The binder, an antibody Fv, covers a largely helical surface of HPr, the phosphocarrier protein of the phosphotransferase system, from Eubacteriales. Exposed isoleucine and methionine side chains sit amid this patch, bordered by serines, lysines and a stretch of strand.

Target sequence: MERKVTIVNASGLHARPAGMFVKKASEFKSSVEIEFNGKKINAKSIMGVMSLGLAKGNEIKIIANGEDAQSALDALVALVESGFGE

Starting binder: VH: QVQLVESGPGRVKPSQTLSLTCTVSGDSDSKSVYQDNWIRQPAGKELEWIGRILNSGSTTYNPSLKSRVTISVDRSKNEFSLTLNSVTAADTAVYFCGRYEAGNLREYWGQGTLVTVSS VL: AIQMTQSPSTLSASVGDRVTITCRASQDILLALAWYQQKPGKAPKLLIYDEDKLQSGVPTRFSGSGSGTEFTLTISSLQPDDFASYYCQQFGNSLTFGRGTKVEIK

The two are predicted to dock like this:
Amino acid sequence: MERKVTIVNASGLHARPAGMFVKKASEFKSSVEIEFNGKKINAKSIMGVMSLGLAKGNEIKIIANGEDAQSALDALVALVESGFGE
Amino acid sequence: QVQLVESGPGRVKPSQTLSLTCTVSGDSDSKSVYQDNWIRQPAGKELEWIGRILNSGSTTYNPSLKSRVTISVDRSKNEFSLTLNSVTAADTAVYFCGRYEAGNLREYWGQGTLVTVSS
Amino acid sequence: AIQMTQSPSTLSASVGDRVTITCRASQDILLALAWYQQKPGKAPKLLIYDEDKLQSGVPTRFSGSGSGTEFTLTISSLQPDDFASYYCQQFGNSLTFGRGTKVEIK
């Protein structure tokens, strides 16, 4: 399963937003990846997520596979669209 | 396997600019997601992070050095570089370059190069 | 800037001992904590990333734990190869190292 979403917060997926994203993704049993510019990374690793360098305005694909994949995508898209409380 | 080698002058005069280059060999970059870092260690002292550059070109610097430091890449030569302006004796240290490849969870470091700041 | 307070600065231990090293961050860094080992004259070696994930090729006697602002590296049974200096590093915004812990032979 996959969903596209655009980063809307000023700091992007760096620092605290990256940590919030990774913690949320880690609540689910499904595998979760982020794809950006043809590159995939494990969304459950903060070192990995921060290596993507995601900024405001970047469109990403969130890919989830597993029993709770729909719930994972719904939660992560909602988190990204909320702007991580920024 | 990926190998990193630091190169540059071993001595720099006070007030001048320190320039180092890290050459990366054995790397297949087409699908890599990685971070490139510079760190340093004065003799007998703790590690100090200098800065990081990502594939995207995004840089992050140690706030205590930010006004003097630049990290850049030359993708055609598979190199990334450190420039530190207005050096003093406090900048004397062993400098290491490093790469973390997030896709394969591998970390690589150069062997380090001593830079001495003296007249 | 985020400050990292690492303790102890020096620790004497014998082979087989359980060793615990602690870092405290001045603010919540979530999962953005790594542990490094460094031997004299060598580059640091990553042991633990993302607070508690073991780097490939690192022995399972190394483990990380913690939450938010308090973090621990544990060596469950110290081996001769483990006498070295250890550094925590936050990588949430400014990639700050702790001051290090030297683990010495008792």

All structures and outcomes here come from prediction, and none has been measured. Binder residues are marked HC (heavy chain) or LC (light chain), and unmarked residues are the target's. Numbering is sequential along each chain. Each design edits the template, meaning the best binder so far.

Do L to F at HC position 54 and L to I at LC position 31 leave predicted affinity intact?

Result: No, it drops sharply. HC F54 in CDR-H2 keeps the contact with S51 and adds G53. In CDR-L1, however, LC L31 rests against V22, K23 and I46, whereas isoleucine only grazes I46. Other contacts with K39, S51 and I46 also go, suggesting that one or both new shapes fit poorly.

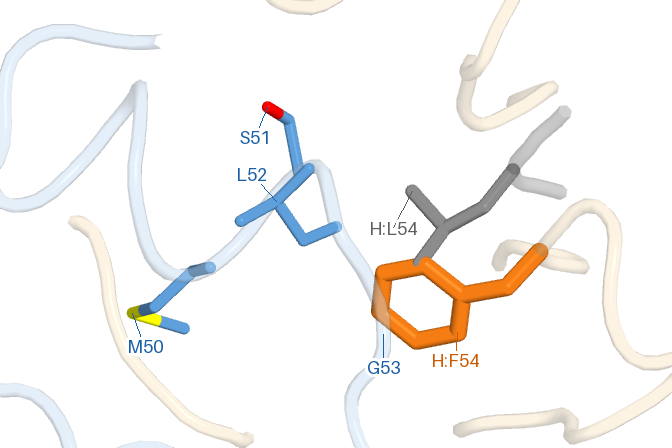
L to F at HC position 54 near S51 and G53, with the old side chain gray, the new one orange and target residues blue. Throughout, dashed lines are the polar contacts of just the one model drawn; some don't hold up in repeat predictions, and the text doesn't count them.

How does a design with D to K at HC position 29 and A to Y at HC position 102 fare against the template?

Result: It is predicted to fare worse. HC position 29 makes no lasting contact either way. In CDR-H3, tyrosine presses on M47 and G48, replacing an alanine that skims the surface, while HC Q35 loses its hydrogen bond and packing with S51. The ring may crowd that polar contact.

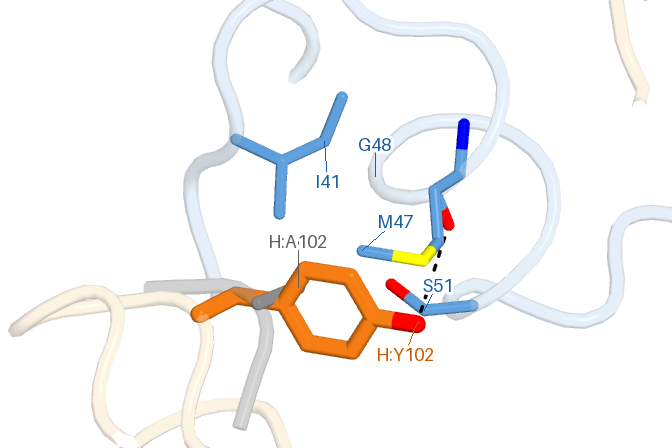
A to Y at HC position 102 near M47, G48 and S51.

Are V to I at HC position 33 and L to P at LC position 30 tolerated?

Result: Yes, with predicted affinity about unchanged. HC I33 in CDR-H1 keeps valine's contacts with K39, S51 and L52 and adds I41. LC P30 retains K23 but gives up R16 and G19. Gain and loss may cancel, or both may matter little.

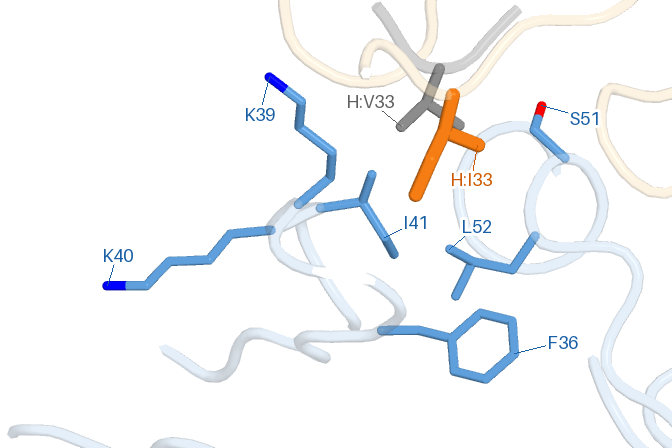
V to I at HC position 33 near K39, I41, S51 and L52.

Would K to Q at HC position 31 and V to L at HC position 33 disrupt binding?

Result: No, modelled binding looks undisturbed. HC Q31 forms a backbone hydrogen bond to K39, which the lysine only brushes. HC L33 keeps valine's partners, though HC L54 leaves S51. HC position 33 seems to accept various aliphatic side chains.

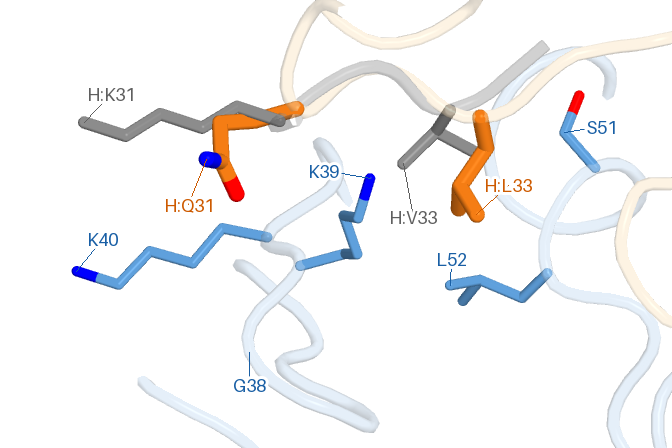
K to Q at HC position 31 and V to L at HC position 33 near K39, S51 and L52.

Would D to L at LC position 50 help or hurt the interaction?

Result: It is predicted to hurt greatly. LC D50 in CDR-L2 hydrogen bonds to S45 and the backbone of I46 and M47. Leucine merely leans on I46, and other contacts with V22, M47 and S51 disappear. Aspartate probably caps the free backbone NH groups at the start of this target helix, which a hydrocarbon cannot do.

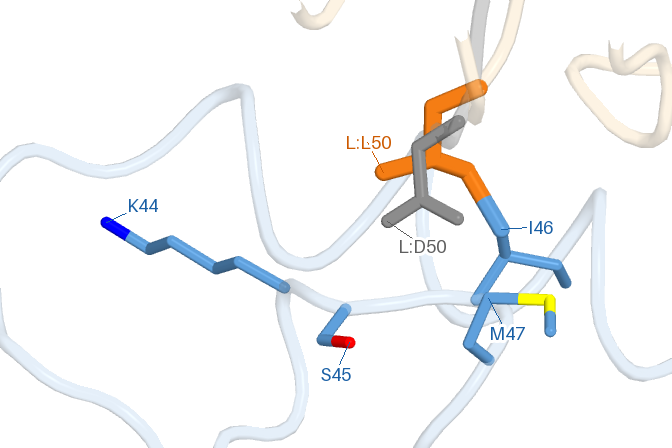
D to L at LC position 50 near S45, I46 and M47.

Would Y to N at HC position 100 and Y to R at LC position 49 hurt how the binder sticks?

Result: Yes, they are predicted to hurt badly. Both tyrosines, in CDR-H3 and the LC framework respectively, lie against M47. HC N100 hardly reaches it, LC R49 keeps the contact, and HC Q35 loses packing with S51. Methionine likely prefers aromatic faces to these polar replacements, though the two effects cannot be separated.

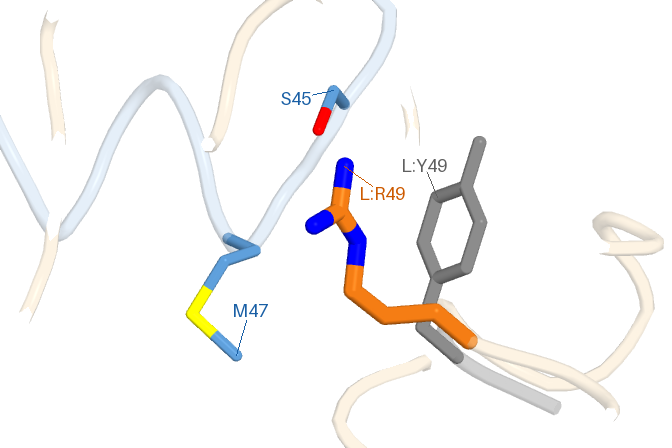
Y to R at LC position 49 near S45 and M47.

Do K to S at HC position 31 and F to Y at LC position 91 leave predicted affinity intact?

Result: Yes, it is essentially intact. HC position 31 still only brushes K39. LC Y91 in CDR-L3 keeps a ring against I46 and M47, which may be enough, although it loses M50. The backbone bond from HC S32 to K39 also goes, as do the contacts of LC L31 with V22 and K23.

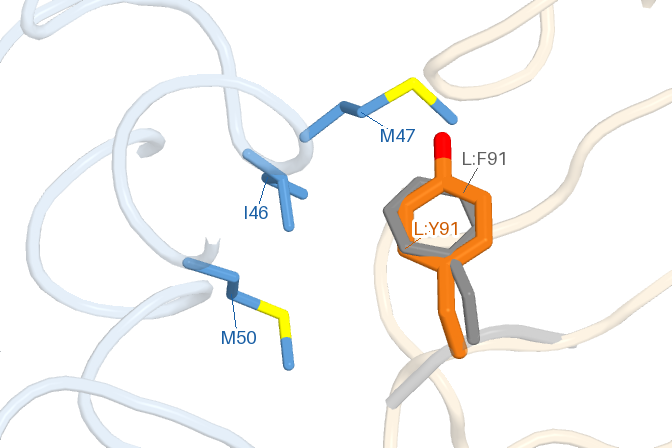
F to Y at LC position 91 near I46, M47 and M50.

How does L to E at HC position 105 fare compared with the template?

Result: It fares better in the prediction and becomes the template. The CDR-H3 leucine has no stable partner on the target, whereas glutamate hydrogen bonds to N42. A carboxylate suits asparagine's amide, so this added bond plausibly explains the gain.

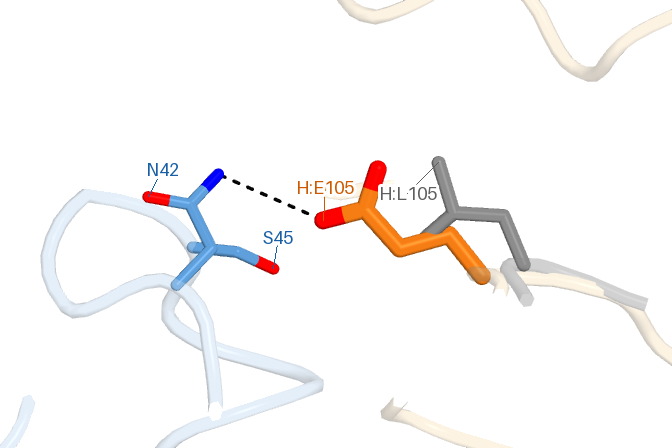
L to E at HC position 105 near N42 and S45.

Are F to R at LC position 91 and G to V at LC position 92 tolerated?

Result: No, predicted affinity falls. LC R91 keeps M47 but loses I46, while LC V92 settles against A15. New hydrogen bonds form to K39 and S45, but the one from HC E105 to N42 breaks, and packing with S51 and V22 is reduced. Trading a ring for a charge beside hydrophobic I46 may contribute.

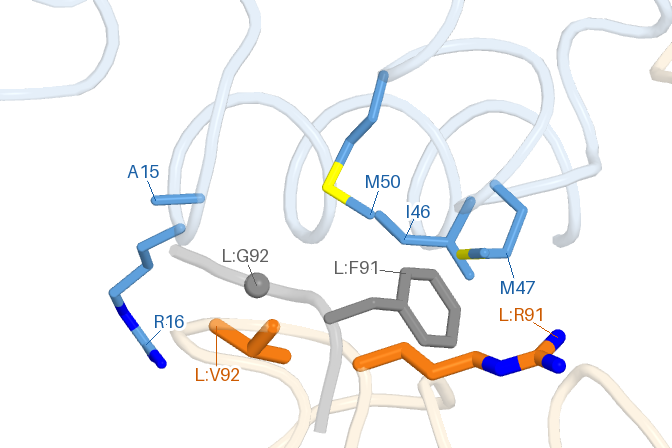
F to R at LC position 91 and G to V at LC position 92 near A15, I46 and M47.

Would K to S at HC position 31 and G to F at LC position 92 disrupt binding?

Result: No, they enhance predicted binding, and both enter the template. Where glycine only skims A15 and M50, LC F92 lies against A15 and R16. HC S31 stays marginal at K39, and LC L31 loses V22. Surface buried by the ring could explain the gain, but neither edit is tested alone.

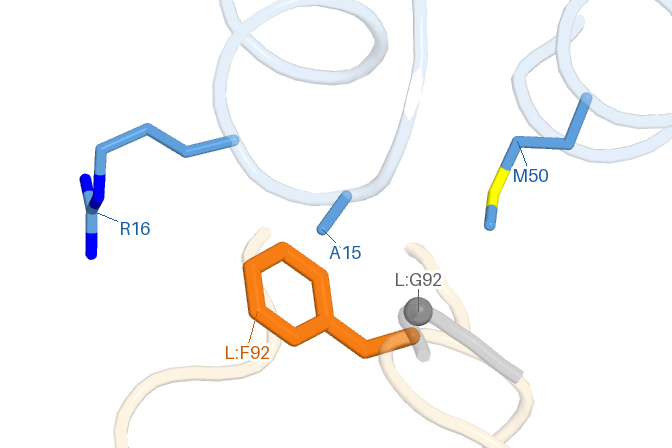
G to F at LC position 92 near A15, R16 and M50.

Would N to T at HC position 55 and L to S at LC position 30 help or hurt?

Result: They are predicted to help, and both are carried forward. HC position 55 in CDR-H2 has no persistent target contact before or after. LC S30 trades leucine's packing against G19 for glancing contacts with G19, K23 and I46. The contacts do not explain this gain.

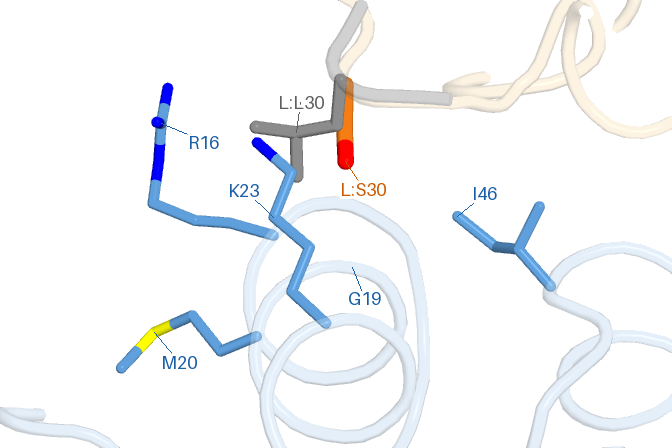
L to S at LC position 30 near G19, K23 and I46.

Would S to V at LC position 30 hurt how the binder sticks?

Result: No, no real effect is expected, and the template keeps serine. Valine restores packing against G19, and LC L31 picks up V22 and I46. Extra hydrophobic contact at this edge appears to bring little.

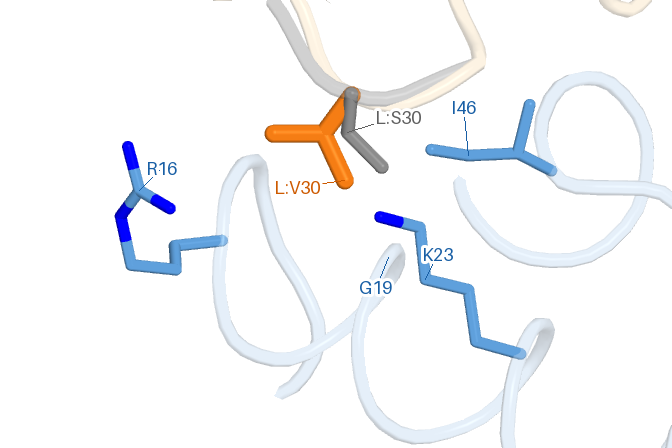
S to V at LC position 30 near G19, K23 and I46.

Do L to F at HC position 54 and K to R at LC position 53 leave predicted affinity intact?

Result: No, it drops. LC R53 in CDR-L2 preserves lysine's hydrogen bond to the K44 backbone. HC F54 again adds G53, and HC A102 gains I41, but HC Q35 loses its bond to the M47 backbone and its packing with S51, while LC L31 leaves K23. Both designs with HC F54 suffer, hinting at excess bulk, although each carries another edit.

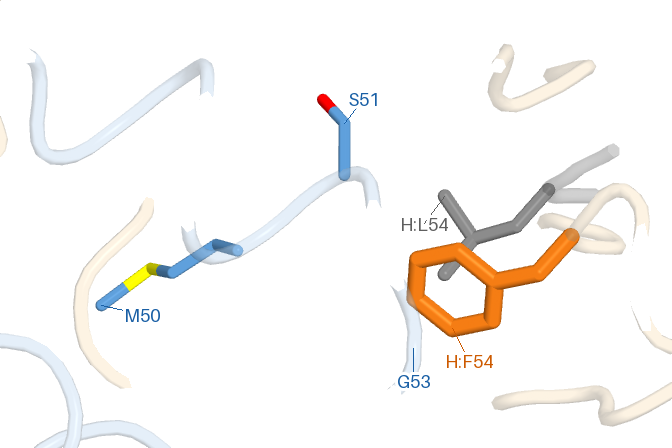
L to F at HC position 54 near M50, S51 and G53.

How does a design with D to K at HC position 29 and S to R at HC position 32 fare?

Result: It is predicted to fare about as well as the template. HC position 29 still has no settled contact, and HC R32, like serine, only grazes K39. These CDR-H1 side chains probably engage the target too little for their charge to matter.

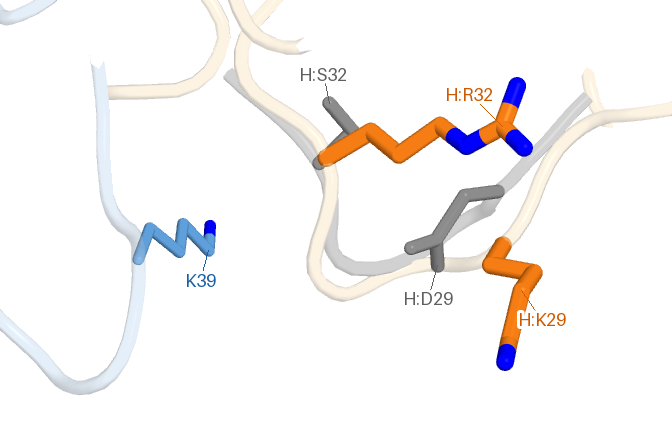
D to K at HC position 29 and S to R at HC position 32, shown with K39.

Are V to E at HC position 33 and D to M at LC position 50 tolerated?

Result: No, much predicted affinity is lost. HC E33 gains a salt bridge with K39 but loses I41. LC M50 touches V22 and I46 and makes none of aspartate's hydrogen bonds. As with leucine there, losing the helix cap is a likely cost, though a charge beside L52 may add to it.

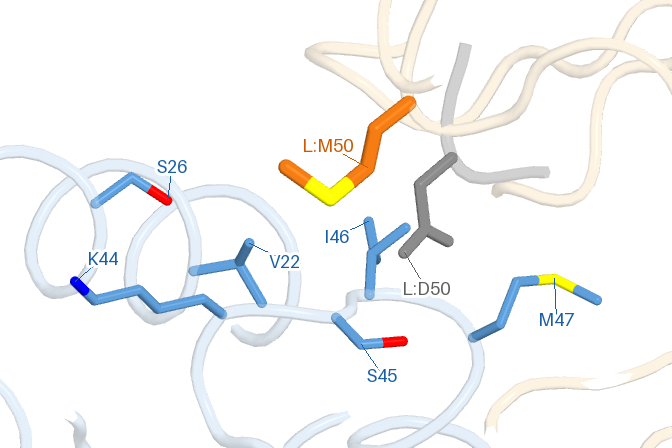
D to M at LC position 50 near V22, S45, I46 and M47.

Would Y to R at HC position 100 and K to R at LC position 53 disrupt binding?

Result: Yes, modelled binding is severely disrupted. HC R100 still meets M47, LC R53 still bonds to the K44 backbone, and LC A32 gains I46. Yet HC V33 loses I41 and S51, and HC Q35 loses its bond to M47. The tyrosine may help seat the heavy chain, but LC R53 appears in both this and an earlier setback and could share the blame.

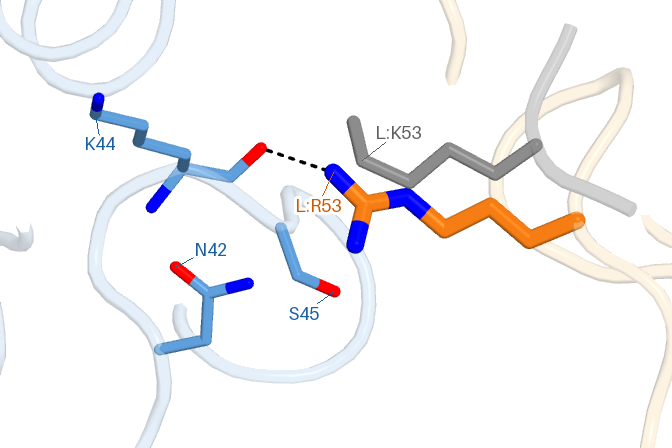
K to R at LC position 53 near N42, K44 and S45.

Would D to W at HC position 29 help or hurt the interaction?

Result: Neither, really, according to the prediction. Tryptophan, like aspartate and lysine, finds no lasting target contact here, which probably explains the indifference.

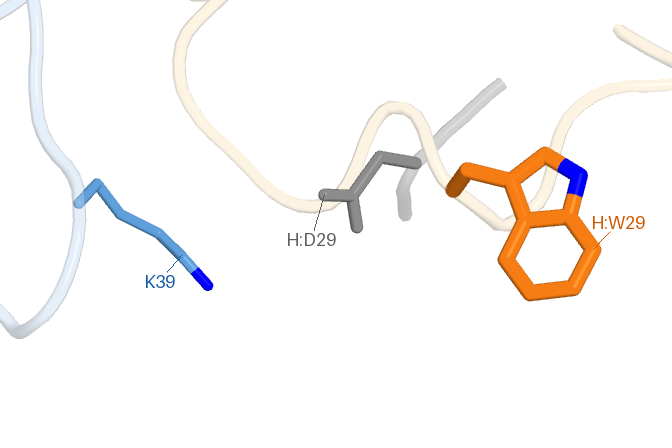
D to W at HC position 29, shown with K39.

Would L to Y at LC position 31 and F to L at LC position 91 hurt how the binder sticks?

Result: Yes, they are predicted to hurt. LC Y31 rests on K23 as leucine does. LC L91 keeps M47 but loses I46, which LC A32 now contacts. Arginine at LC position 91 loses the same partner, suggesting that a ring fits best, though neither design isolates that edit.

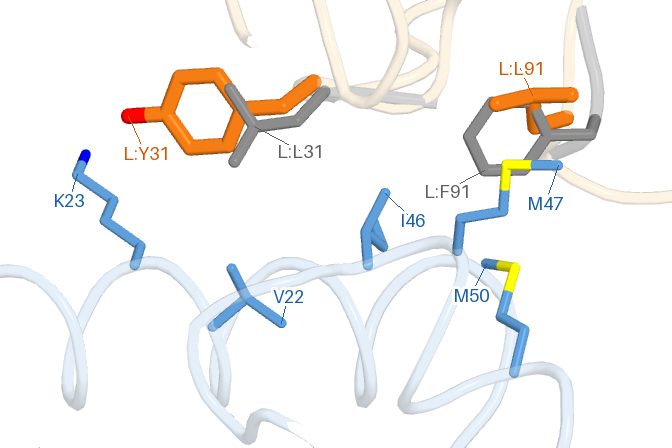
L to Y at LC position 31 and F to L at LC position 91 near K23, I46 and M47.

The best design overall carries K to S at HC position 31, N to T at HC position 55, L to E at HC position 105, L to S at LC position 30 and G to F at LC position 92. It is predicted to fare far better than the starting binder, with a confidently modelled interface.

Final binder: VH: QVQLVESGPGRVKPSQTLSLTCTVSGDSDSSSVYQDNWIRQPAGKELEWIGRILTSGSTTYNPSLKSRVTISVDRSKNEFSLTLNSVTAADTAVYFCGRYEAGNEREYWGQGTLVTVSS VL: AIQMTQSPSTLSASVGDRVTITCRASQDISLALAWYQQKPGKAPKLLIYDEDKLQSGVPTRFSGSGSGTEFTLTISSLQPDDFASYYCQQFFNSLTFGRGTKVEIK

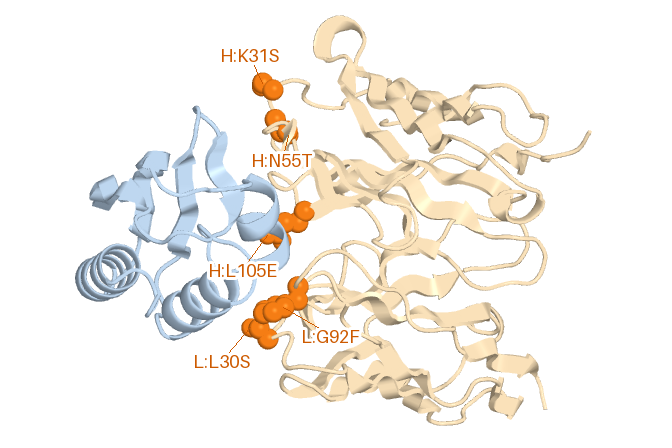
The whole final complex, with the target pale blue, the binder pale orange and side chains that differ from the start as orange spheres.

The predictions favor a binder built around S45, I46 and M47. The clearest preference is for aspartate at LC position 50 to cap that helix. Paired edits also point to aromatic rings around M47: tyrosines at HC position 100 and LC position 49, and phenylalanine or tyrosine at LC position 91, which also covers I46. Around this core, the favored arrangement has HC Q35 bonding to M47 and S51, LC K53 bonding to the K44 backbone, an aliphatic residue at HC position 33, glutamate at HC position 105 reaching N42, and probably phenylalanine at LC position 92 against A15 and R16.

The predictions argue against hydrophobic replacements for LC D50 and, less directly, against removing the rings around M47 or adding bulky ones at HC positions 54 and 102. HC positions 29, 31 and 32 and LC position 30 appear to leave more freedom.